Scientist: How does an antibody grip a mostly helical surface where acidic and basic side chains crowd around small nonpolar patches? That is the problem posed by this HTH merR-type domain-containing protein from Dehalococcoidia.

The target sequence is: MPISIHGTMYYRTAEACQVAGISKNTFFRWLRCGRFDDVRTADRHGWRLFTEEDLRRLCDAAQEVTVMQKTASAVR

The starting antibody Fv is: VH: QVKLVQSGAEVKKPGASVKVSCKASGYNLQLLDIAWVRQAPGQGLEWIGEIFVPLITINYAQKFQGRATMTADTSTSTVYMELSSLRSEDTAVYYCARVNSTQKALDVWGQGTTVTVSS VL: DIQMTQSPSSLSASVGDRVTITCQASQDISNDLNWYQQKPGKAPKLLIYYASTLHSGVPSRFSGSGSGTDYTFTISSLQPEDIATYYCQQFYKKPSTFGGGTKVEIK

Predicted starting complex, target first:
């Protein structure tokens, strides 16, 4: 569920991944390999908070993987 | 191959509305951010607004607020922009374009839709 | 809204010449500045984003530089196929805005 903090909407990692159609394991792999630059905001417990801009970047990353997978399948 | 394919040319009278379509081919529309930009004859580019389809977040430039309406139909991979209360100064080529949010740029453009508003 | 002042509005140069186009923003846009090429009857094409980064497949004769409010687009050696109108765009604040364009012609 998105969270409103002082009028700004934030998303937690599970919801952000759901919006982008990826697993949390995929997201953390992308952080490790540099495919996605981490978000800059966390809650008081250190859990990631995604802005809508962060979601847009995550969706772009997911779209590029989808395009690459379709191309690879067509080549086989 | 990513493509944005727009609907055909339109001729309208003042006061009418026009609805331009933009079909995304080779993309998952549910991951797309689409902007609309227009260009009057012999003039420069003018931003109308954008739709972030995953959340249906829509932003209009102030000039178009109240006249422009953007929608998405994921079953047909199509985004629409409707402009109401048309005037002669709305005569333009209307483009849709993909917003690449990492680049903060419009990296893929539709071919454009000519809208002519005349008496 | 952020105003983008692009100059010159038109220019004419010979093949092989260095061409320079400037774009000034009404406020600091933190390098969120793009350059587009548009040929007659065609949609614009992204050349440069983030002030200086070439988009994939763009020839190296195109370059961008600048920071803050002042940005420059350069064609190091003008080619016949570079006849077009060039636009800058800020993507720093919504709504995004474009410069007025620069029409480039061959003498």
């Amino acid at each position: 569920m998105p969270i409103s903090i002082h009028g700004t909407m934030y998303y937690r990692t599970a919801e952000a991944c759901q919006v982008a159609g990826i697993s949390k394991n995929t997201f953390f792999r992308w952080l490790r390999c540099g495919r996605f630059d981490d978000v800059r905001t966390a809650d008081r417990h250190g859990w990631r908070l995604f802005t809508e801009e962060d979601l847009r970047r995550l969706c772009d990353a997911a779209q590029e993987v989808t395009v690459m997978q379709k191309t690879a399948s067509a080549v086989r | 191959q990513v493509k944005l394919v727009q609907s055909g040319a339109e001729v309208k009278k003042p006061g009418a509305s026009v609805k331009v379509s933009c079909k995304a081919s080779g993309y998952n529309l549910q991951l797309l951010d689409i902007a609309w930009v227009r260009q009057a004859p012999g003039q420069g580019l003018e931003w109308i607004g954008e739709i972030f389809v995953p959340l249906i977040t829509i932003n209009y430039a102030q000039k178009f607020q109240g006249r422009a309406t953007m929608t998405a139909d994921t079953s047909t991979s199509t985004v629409y922009m409707e402009l109401s209360s048309l005037r002669s100064e709305d005569t333009a080529v209307y483009y849709c374009a993909r917003v690449n949010s990492t680049q903060k740029a419009l990296d893929v453009w539709g071919q454009g839709t000519t809208v002519t508003v005349s008496s | 809204d952020i105003q983008m002042t692009q100059s010159p509005s038109s220019l004419s140069a010979s093949v092989g010449d260095r061409v320079t186009i400037t774009c000034q923003a009404s406020q600091d846009i933190s390098n969120d500045l793009n350059w587009y090429q548009q040929k007659p009857g065609k949609a614009p094409k992204l050349l440069i984003y983030y002030a200086s980064t070439l988009h994939s497949g763009v020839p190296s004769r195109f370059s961008g530089s600048g920071s803050g409010t002042d940005y420059t687009f350069t064609i190091s050696s003008l080619q016949p196929e570079d006849i077009a109108t060039y636009y800058c765009q800020q993507f720093y604040k919504k709504p995004s805005t474009f410069g007025g364009g620069t029409k480039v012609e061959i003498k």

Colleague: It has to accommodate the charges while covering the patches. The structures and binding effects here all come from computation rather than experiment. Numbering runs sequentially along each chain, without an antibody scheme, and each mutant is compared with the incumbent, the best design so far.

Scientist: Weaker or stronger with heavy-chain L31E?

Colleague: Much weaker, by prediction. Leu31 in CDR-H1 nestles against target Ala20, Cys59, Ala62 and Gln63, and the mutant has no reliable placement. Burying a charge in that largely nonpolar patch is probably costly.

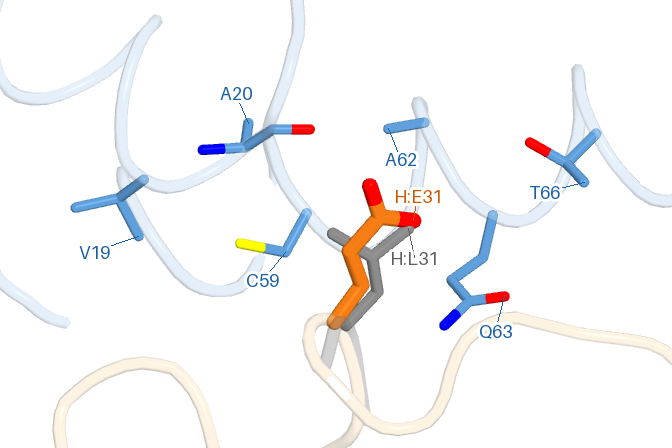
Heavy-chain L31E near target Ala20, Cys59, Ala62 and Gln63, with the old side chain gray, the new orange and the target blue. Here and below, any dashes link polar atoms that lie close in one sampled model; the description keeps to bonds found in a majority of the models.

Scientist: Do heavy-chain G26W, D33I and S101D together improve binding?

Colleague: No, predicted binding is far worse. In CDR-H1, Gly26 grazes target Val67 and Asp33 forms a salt bridge with target Arg56; Ser101 in CDR-H3 lies against target Arg56 and Arg57. The mutant docks uncertainly, and no single change can be blamed.

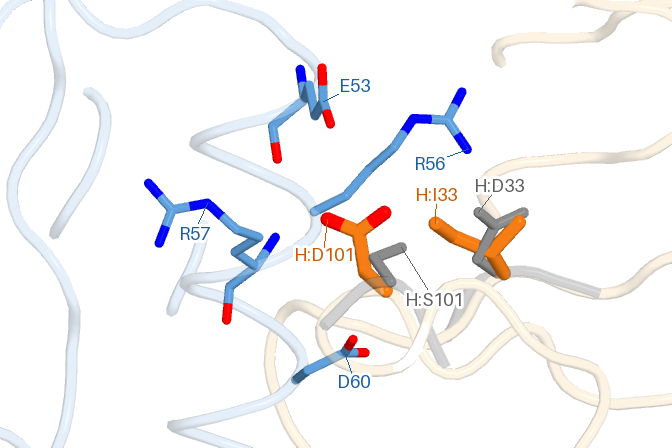
Heavy-chain S101D and D33I, overlaid on the earlier pose, near target Arg56, Arg57 and Asp60.

Scientist: Will heavy-chain Y27R, L32I and E50A bind worse?

Colleague: Yes, far worse in the model, with no dependable pose. Tyr27 covers target Gln63 and Val67, Leu32 brushes that glutamine, and Glu50 in CDR-H2 pairs with target Arg56. Removing an acid while adding a base may upset the charge balance, though the effects are inseparable.

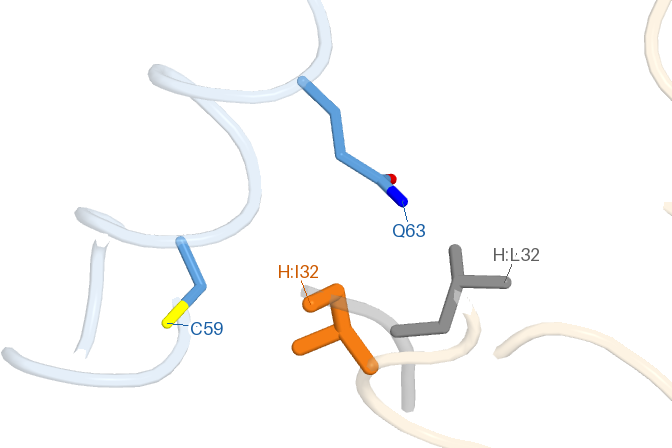
Heavy-chain L32I near target Cys59 and Gln63.

Scientist: If we make heavy-chain S101L, do we lose affinity?

Colleague: Yes, predicted affinity falls steeply. Ser101 sits against the target's arginines while its backbone hydrogen-bonds to target Asp60. With leucine the pose becomes uncertain, suggesting little room for a bulky, greasy group.

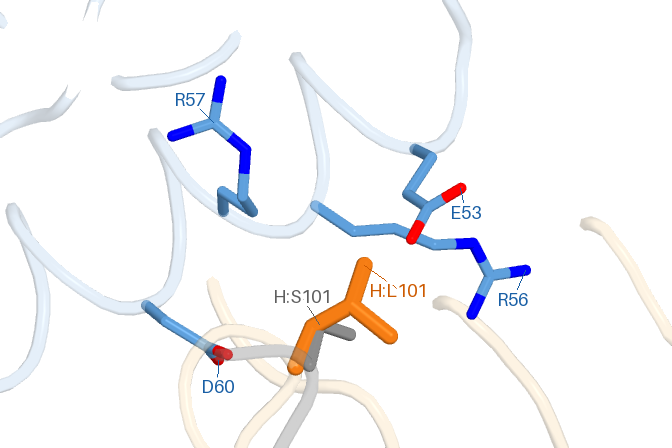
Heavy-chain S101L near target Arg56, Arg57 and Asp60.

Scientist: Is heavy-chain P54S weaker or stronger?

Colleague: It is predicted to be much weaker. Pro54 in CDR-H2 rests on target Cys59, whereas serine only skims target Val19. Proline probably supplies both a nonpolar surface and a backbone restraint that shapes the loop.

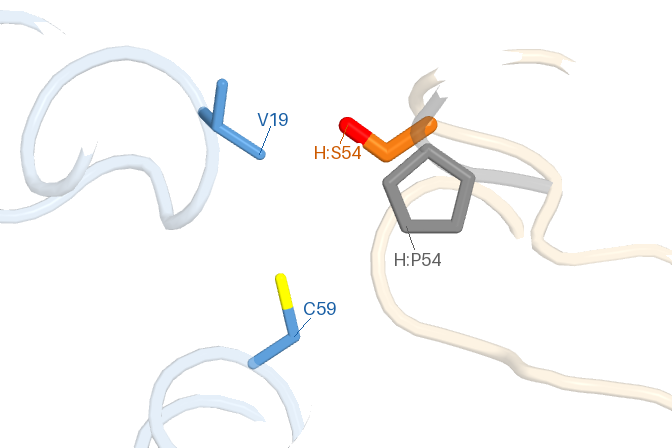
Heavy-chain P54S near target Val19 and Cys59.

Scientist: Does heavy-chain L55H bind better?

Colleague: No, computed binding drops sharply. This CDR-H2 leucine fits among target Tyr11, Val19, Glu52 and Leu55. Histidine yields no trustworthy pose, perhaps because a flat, polar ring suits that mostly hydrophobic hollow poorly.

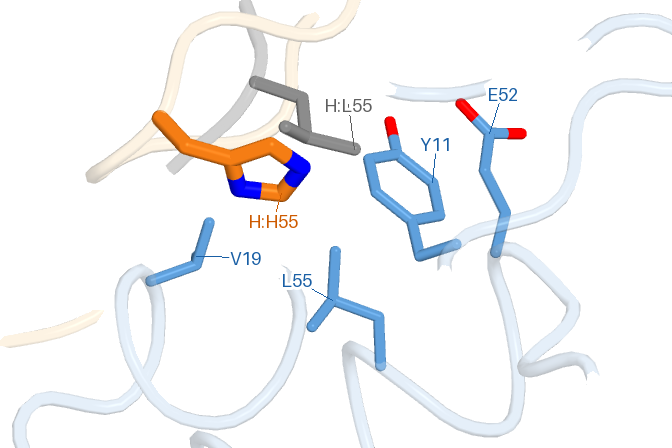
Heavy-chain L55H near target Tyr11, Val19, Glu52 and Leu55.

Scientist: Is the mutant with heavy-chain L32Q, T57I and S101K going to bind worse?

Colleague: Yes, it is expected to be far worse, and its placement is unresolved. Leu32 only brushes target Gln63, but Thr57 in CDR-H2 hydrogen-bonds to target Glu52, which isoleucine's side chain cannot do. Lysine also brings bulk and positive charge toward the target's arginines. Any of these could contribute.

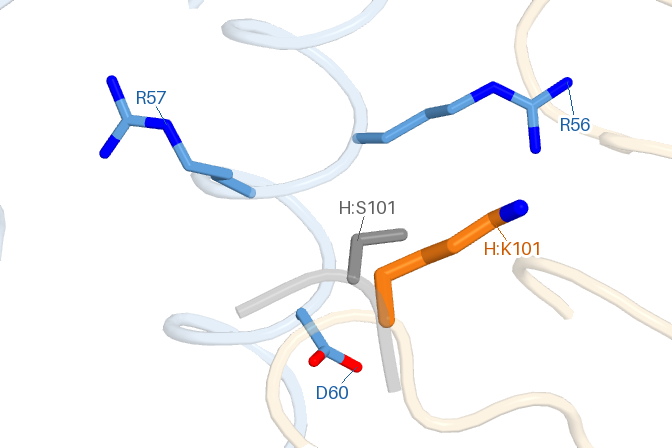
Heavy-chain S101K near target Arg56, Arg57 and Asp60.

Scientist: Do heavy-chain N28E, F52I and V99P cost affinity?

Colleague: Yes, a great deal, by prediction. Asn28 in CDR-H1 makes a backbone hydrogen bond with target Gln63, Phe52 in CDR-H2 spans target Glu52, Leu55, Arg56 and Cys59, and Val99 in CDR-H3 grazes target Asp60. No convincing complex emerges; either the missing ring or a proline-distorted loop might be responsible.

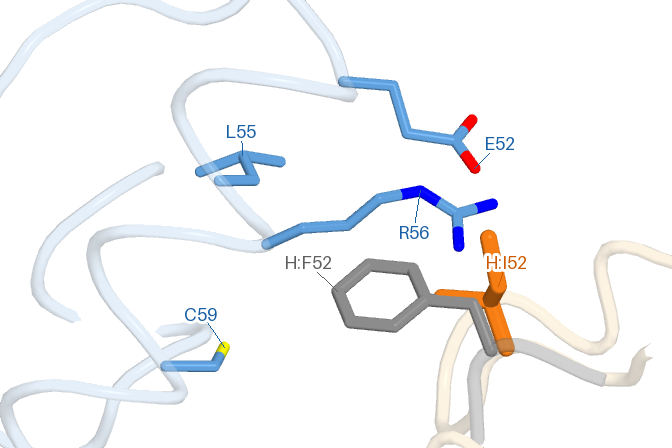
Heavy-chain F52I, overlaid on the earlier pose, near target Glu52, Leu55, Arg56 and Cys59.

Scientist: Weaker or stronger with heavy-chain F52Q alone?

Colleague: Much weaker in the model, with no settled pose. Flexible, polar glutamine presumably cannot replace the broad face that phenylalanine lays along the target helix.

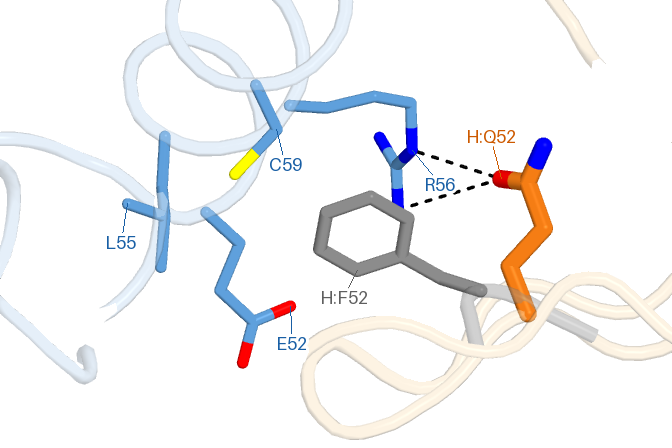
Heavy-chain F52Q near target Glu52, Leu55, Arg56 and Cys59.

Scientist: Do heavy-chain G26A, E50L and T57K improve binding?

Colleague: No, predicted binding is far worse. Lys57 trades a hydrogen bond for a salt bridge with target Glu52, but Leu50 gives up the bridge to target Arg56, and Ala26 makes no lasting contact. Heavy-chain Phe52 and Leu55 also leave target Glu52, and heavy-chain Thr102 loses its backbone bond to target Asp60. A new ion pair need not repay disruption around it.

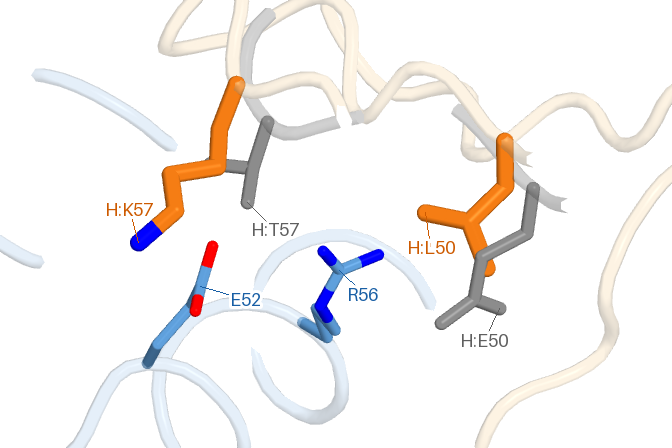
Heavy-chain T57K and E50L near target Glu52 and Arg56.

Scientist: Will heavy-chain F52K, L55R and N59K bind worse?

Colleague: Yes, the prediction is far worse, with uncertain docking. Phe52 and Leu55 supply much of CDR-H2's nonpolar contact, while Asn59 just reaches target Arg56. Together the changes replace that surface with positive charge near an arginine, plausibly an unfavorable exchange.

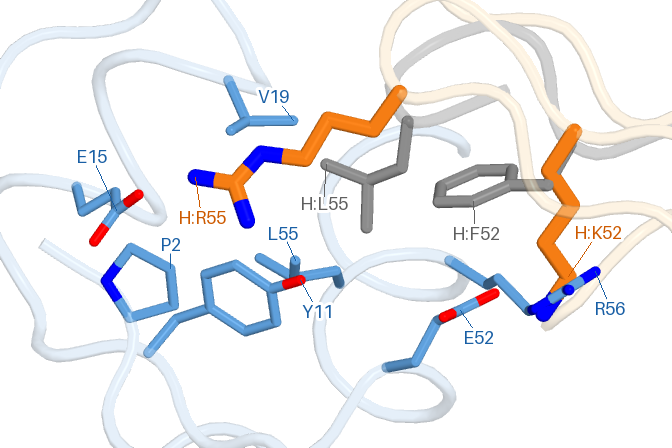
Heavy-chain L55R and F52K, overlaid on the earlier pose, near target Tyr11, Val19, Glu52, Leu55 and Arg56.

Scientist: If we make heavy-chain L32N, does affinity fall?

Colleague: Yes, computed affinity falls heavily. Where leucine brushes target Gln63, asparagine touches target Cys59 and hydrogen-bonds to its backbone. Heavy-chain Gln30 gains a backbone bond to target Gln63, but heavy-chain Tyr27 and Asn28 lose that glutamine, and heavy-chain Leu31 loses target Ala20. CDR-H1 seems to shift into a poorer fit.

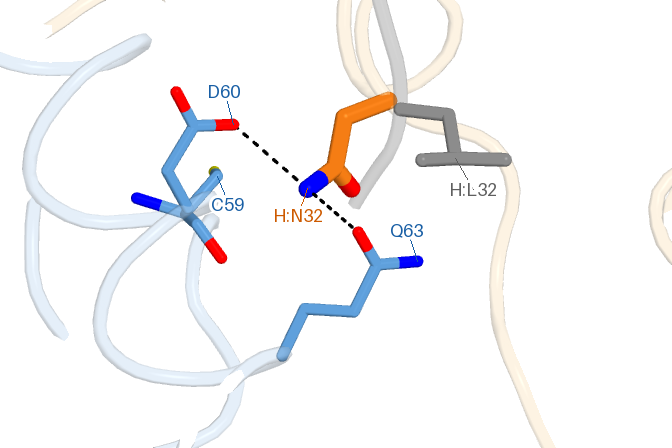
Heavy-chain L32N near target Cys59, Asp60 and Gln63.

Scientist: Is heavy-chain Y27F weaker or stronger?

Colleague: Stronger, by prediction, so it becomes the incumbent. The CDR-H1 ring stays against target Gln63 but no longer leans on target Val67. The contacts don't explain the gain; shedding a hydroxyl might make the ring easier to bury.

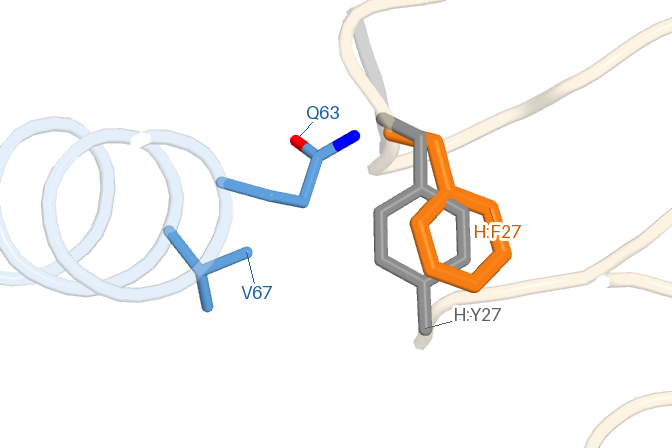
Heavy-chain Y27F near target Gln63 and Val67.

Scientist: Does adding heavy-chain L31I and F52Y with light-chain K94R improve binding?

Colleague: No, modelled binding is far worse, without a credible pose. Heavy-chain Leu31 and Phe52 both press on target Cys59, where altered branching or an added hydroxyl might spoil the fit. Light-chain Lys94 in CDR-L3 lies near target Arg56, and arginine keeps that like charge. The culprit is unclear.

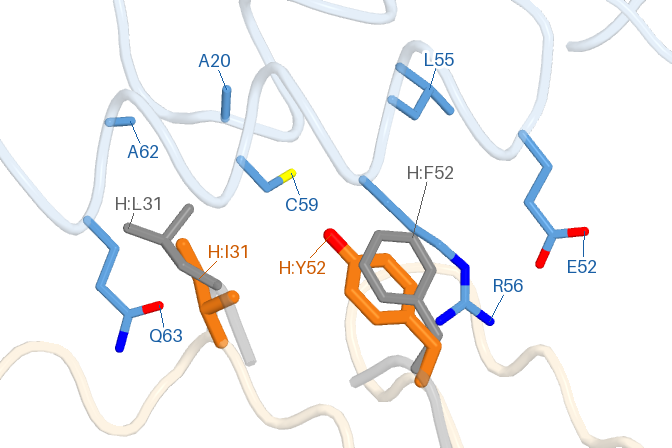
Heavy-chain L31I and F52Y near target Ala20, Leu55, Arg56, Cys59 and Gln63.

Scientist: Will heavy-chain F27Y, L31D and N100L bind worse?

Colleague: Yes, far worse by prediction, and the pose is doubtful. Phe27, against target Gln63, reverts to the less favored tyrosine, and Asn100 in CDR-H3, which skims target Asp60, turns nonpolar. Asp31 again brings acid to the patch around target Ala20, a plausible but unisolated cause.

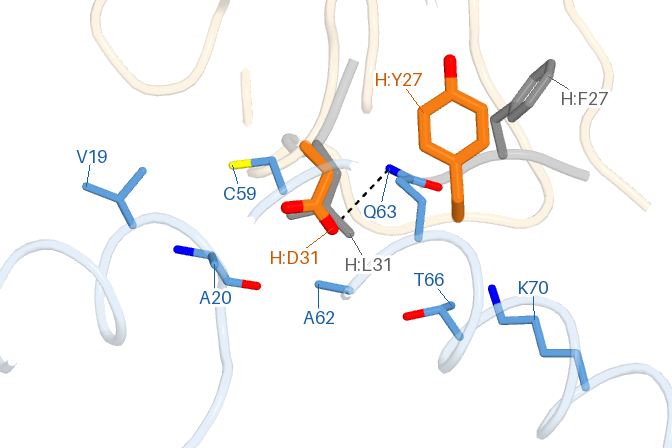
Heavy-chain L31D and F27Y near target Ala20, Cys59, Gln63 and Val67.

Scientist: With heavy-chain N28D, T102I and D107V, do we lose affinity?

Colleague: No, we gain predicted affinity, and all three join the incumbent. Asp28 keeps the backbone bond to target Gln63. In CDR-H3, Ile102 exchanges threonine's backbone bond to target Asp60 for packing against that residue and target Arg57, while position 107 has no sustained target contact either way. Covering the carbon stems of charged side chains may help, but the credit belongs to the set.

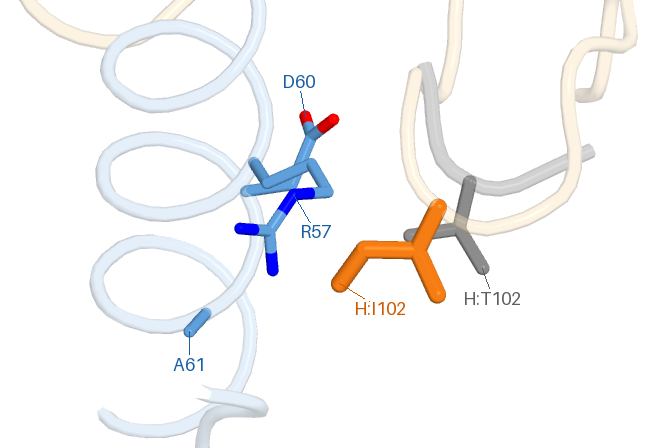
Heavy-chain T102I near target Arg57, Asp60 and Ala61.

Scientist: Weaker or stronger with heavy-chain D33A?

Colleague: Stronger in the model, and it is carried forward. Alanine only grazes target Arg56 where aspartate forms a salt bridge, and heavy-chain Leu55 loses target Val19, so the contacts alone don't account for it. Perhaps, with heavy-chain Glu50 already pairing with that arginine, a second acid costs more to strip of water than it returns.

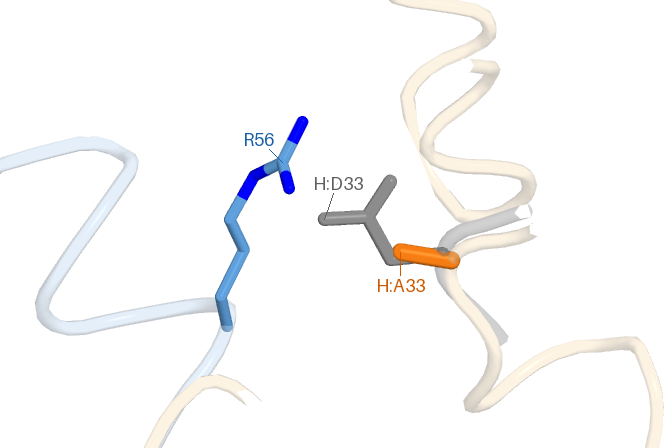
Heavy-chain D33A near target Arg56.

Scientist: Does heavy-chain F52L bind better?

Colleague: No, predicted binding is far worse, with no secure placement. Leucine keeps the hydrophobicity but lacks the flat ring lying across target Leu55, Arg56 and Cys59. Every replacement here fares badly, even tyrosine among other changes, suggesting that phenylalanine's particular shape matters.

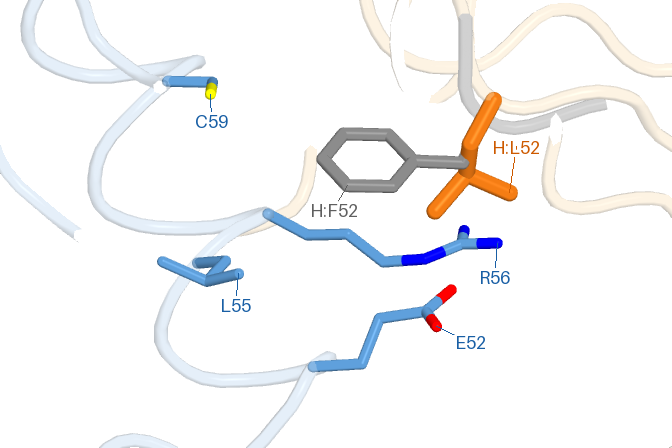
Heavy-chain F52L, overlaid on the earlier pose, near target Glu52, Leu55, Arg56 and Cys59.

Scientist: Which design comes out best overall?

Colleague: The one with heavy-chain Y27F, N28D, D33A, T102I and D107V. It is predicted to bind far better than the start, with a confidently modelled interface that also has heavy-chain Arg98 bridging to target Asp60 and Glu64.

Its sequence is: VH: QVKLVQSGAEVKKPGASVKVSCKASGFDLQLLAIAWVRQAPGQGLEWIGEIFVPLITINYAQKFQGRATMTADTSTSTVYMELSSLRSEDTAVYYCARVNSIQKALVVWGQGTTVTVSS VL: DIQMTQSPSSLSASVGDRVTITCQASQDISNDLNWYQQKPGKAPKLLIYYASTLHSGVPSRFSGSGSGTDYTFTISSLQPEDIATYYCQQFYKKPSTFGGGTKVEIK

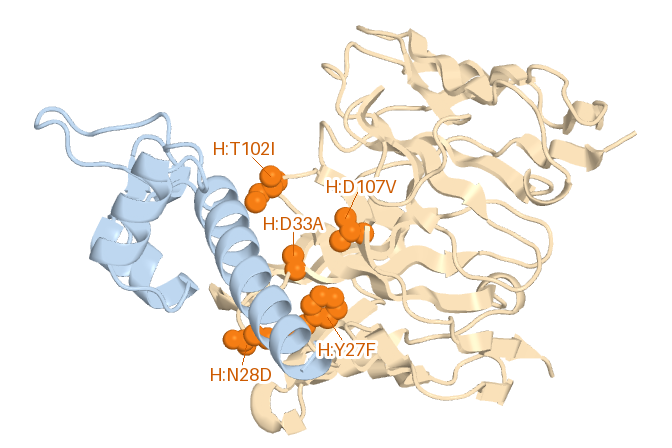
The final complex, target pale blue and binder pale orange, with side chains that differ from the start as orange spheres.

Scientist: So what does this target want from a binder?

Colleague: The predictions favor well-fitted nonpolar side chains on the heavy chain: Leu31, Phe52 and Pro54 around target Cys59, Leu55 by target Tyr11, and Phe27 and Leu32 by target Gln63. Near target Arg56 they favor Glu50 as the acidic partner, with small Ala33 and Ser101. Heavy-chain Thr57 bonding to target Glu52 and Ile102 over target Arg57, Asp60 and Ala61 also belong to the favored interface, though neither is tested alone.

They argue against charged or polar groups at those nonpolar positions, bulk at heavy-chain 101, and even leucine in place of heavy-chain Phe52. They also warn against adding a salt bridge or hydrogen bond at the expense of the surrounding fit.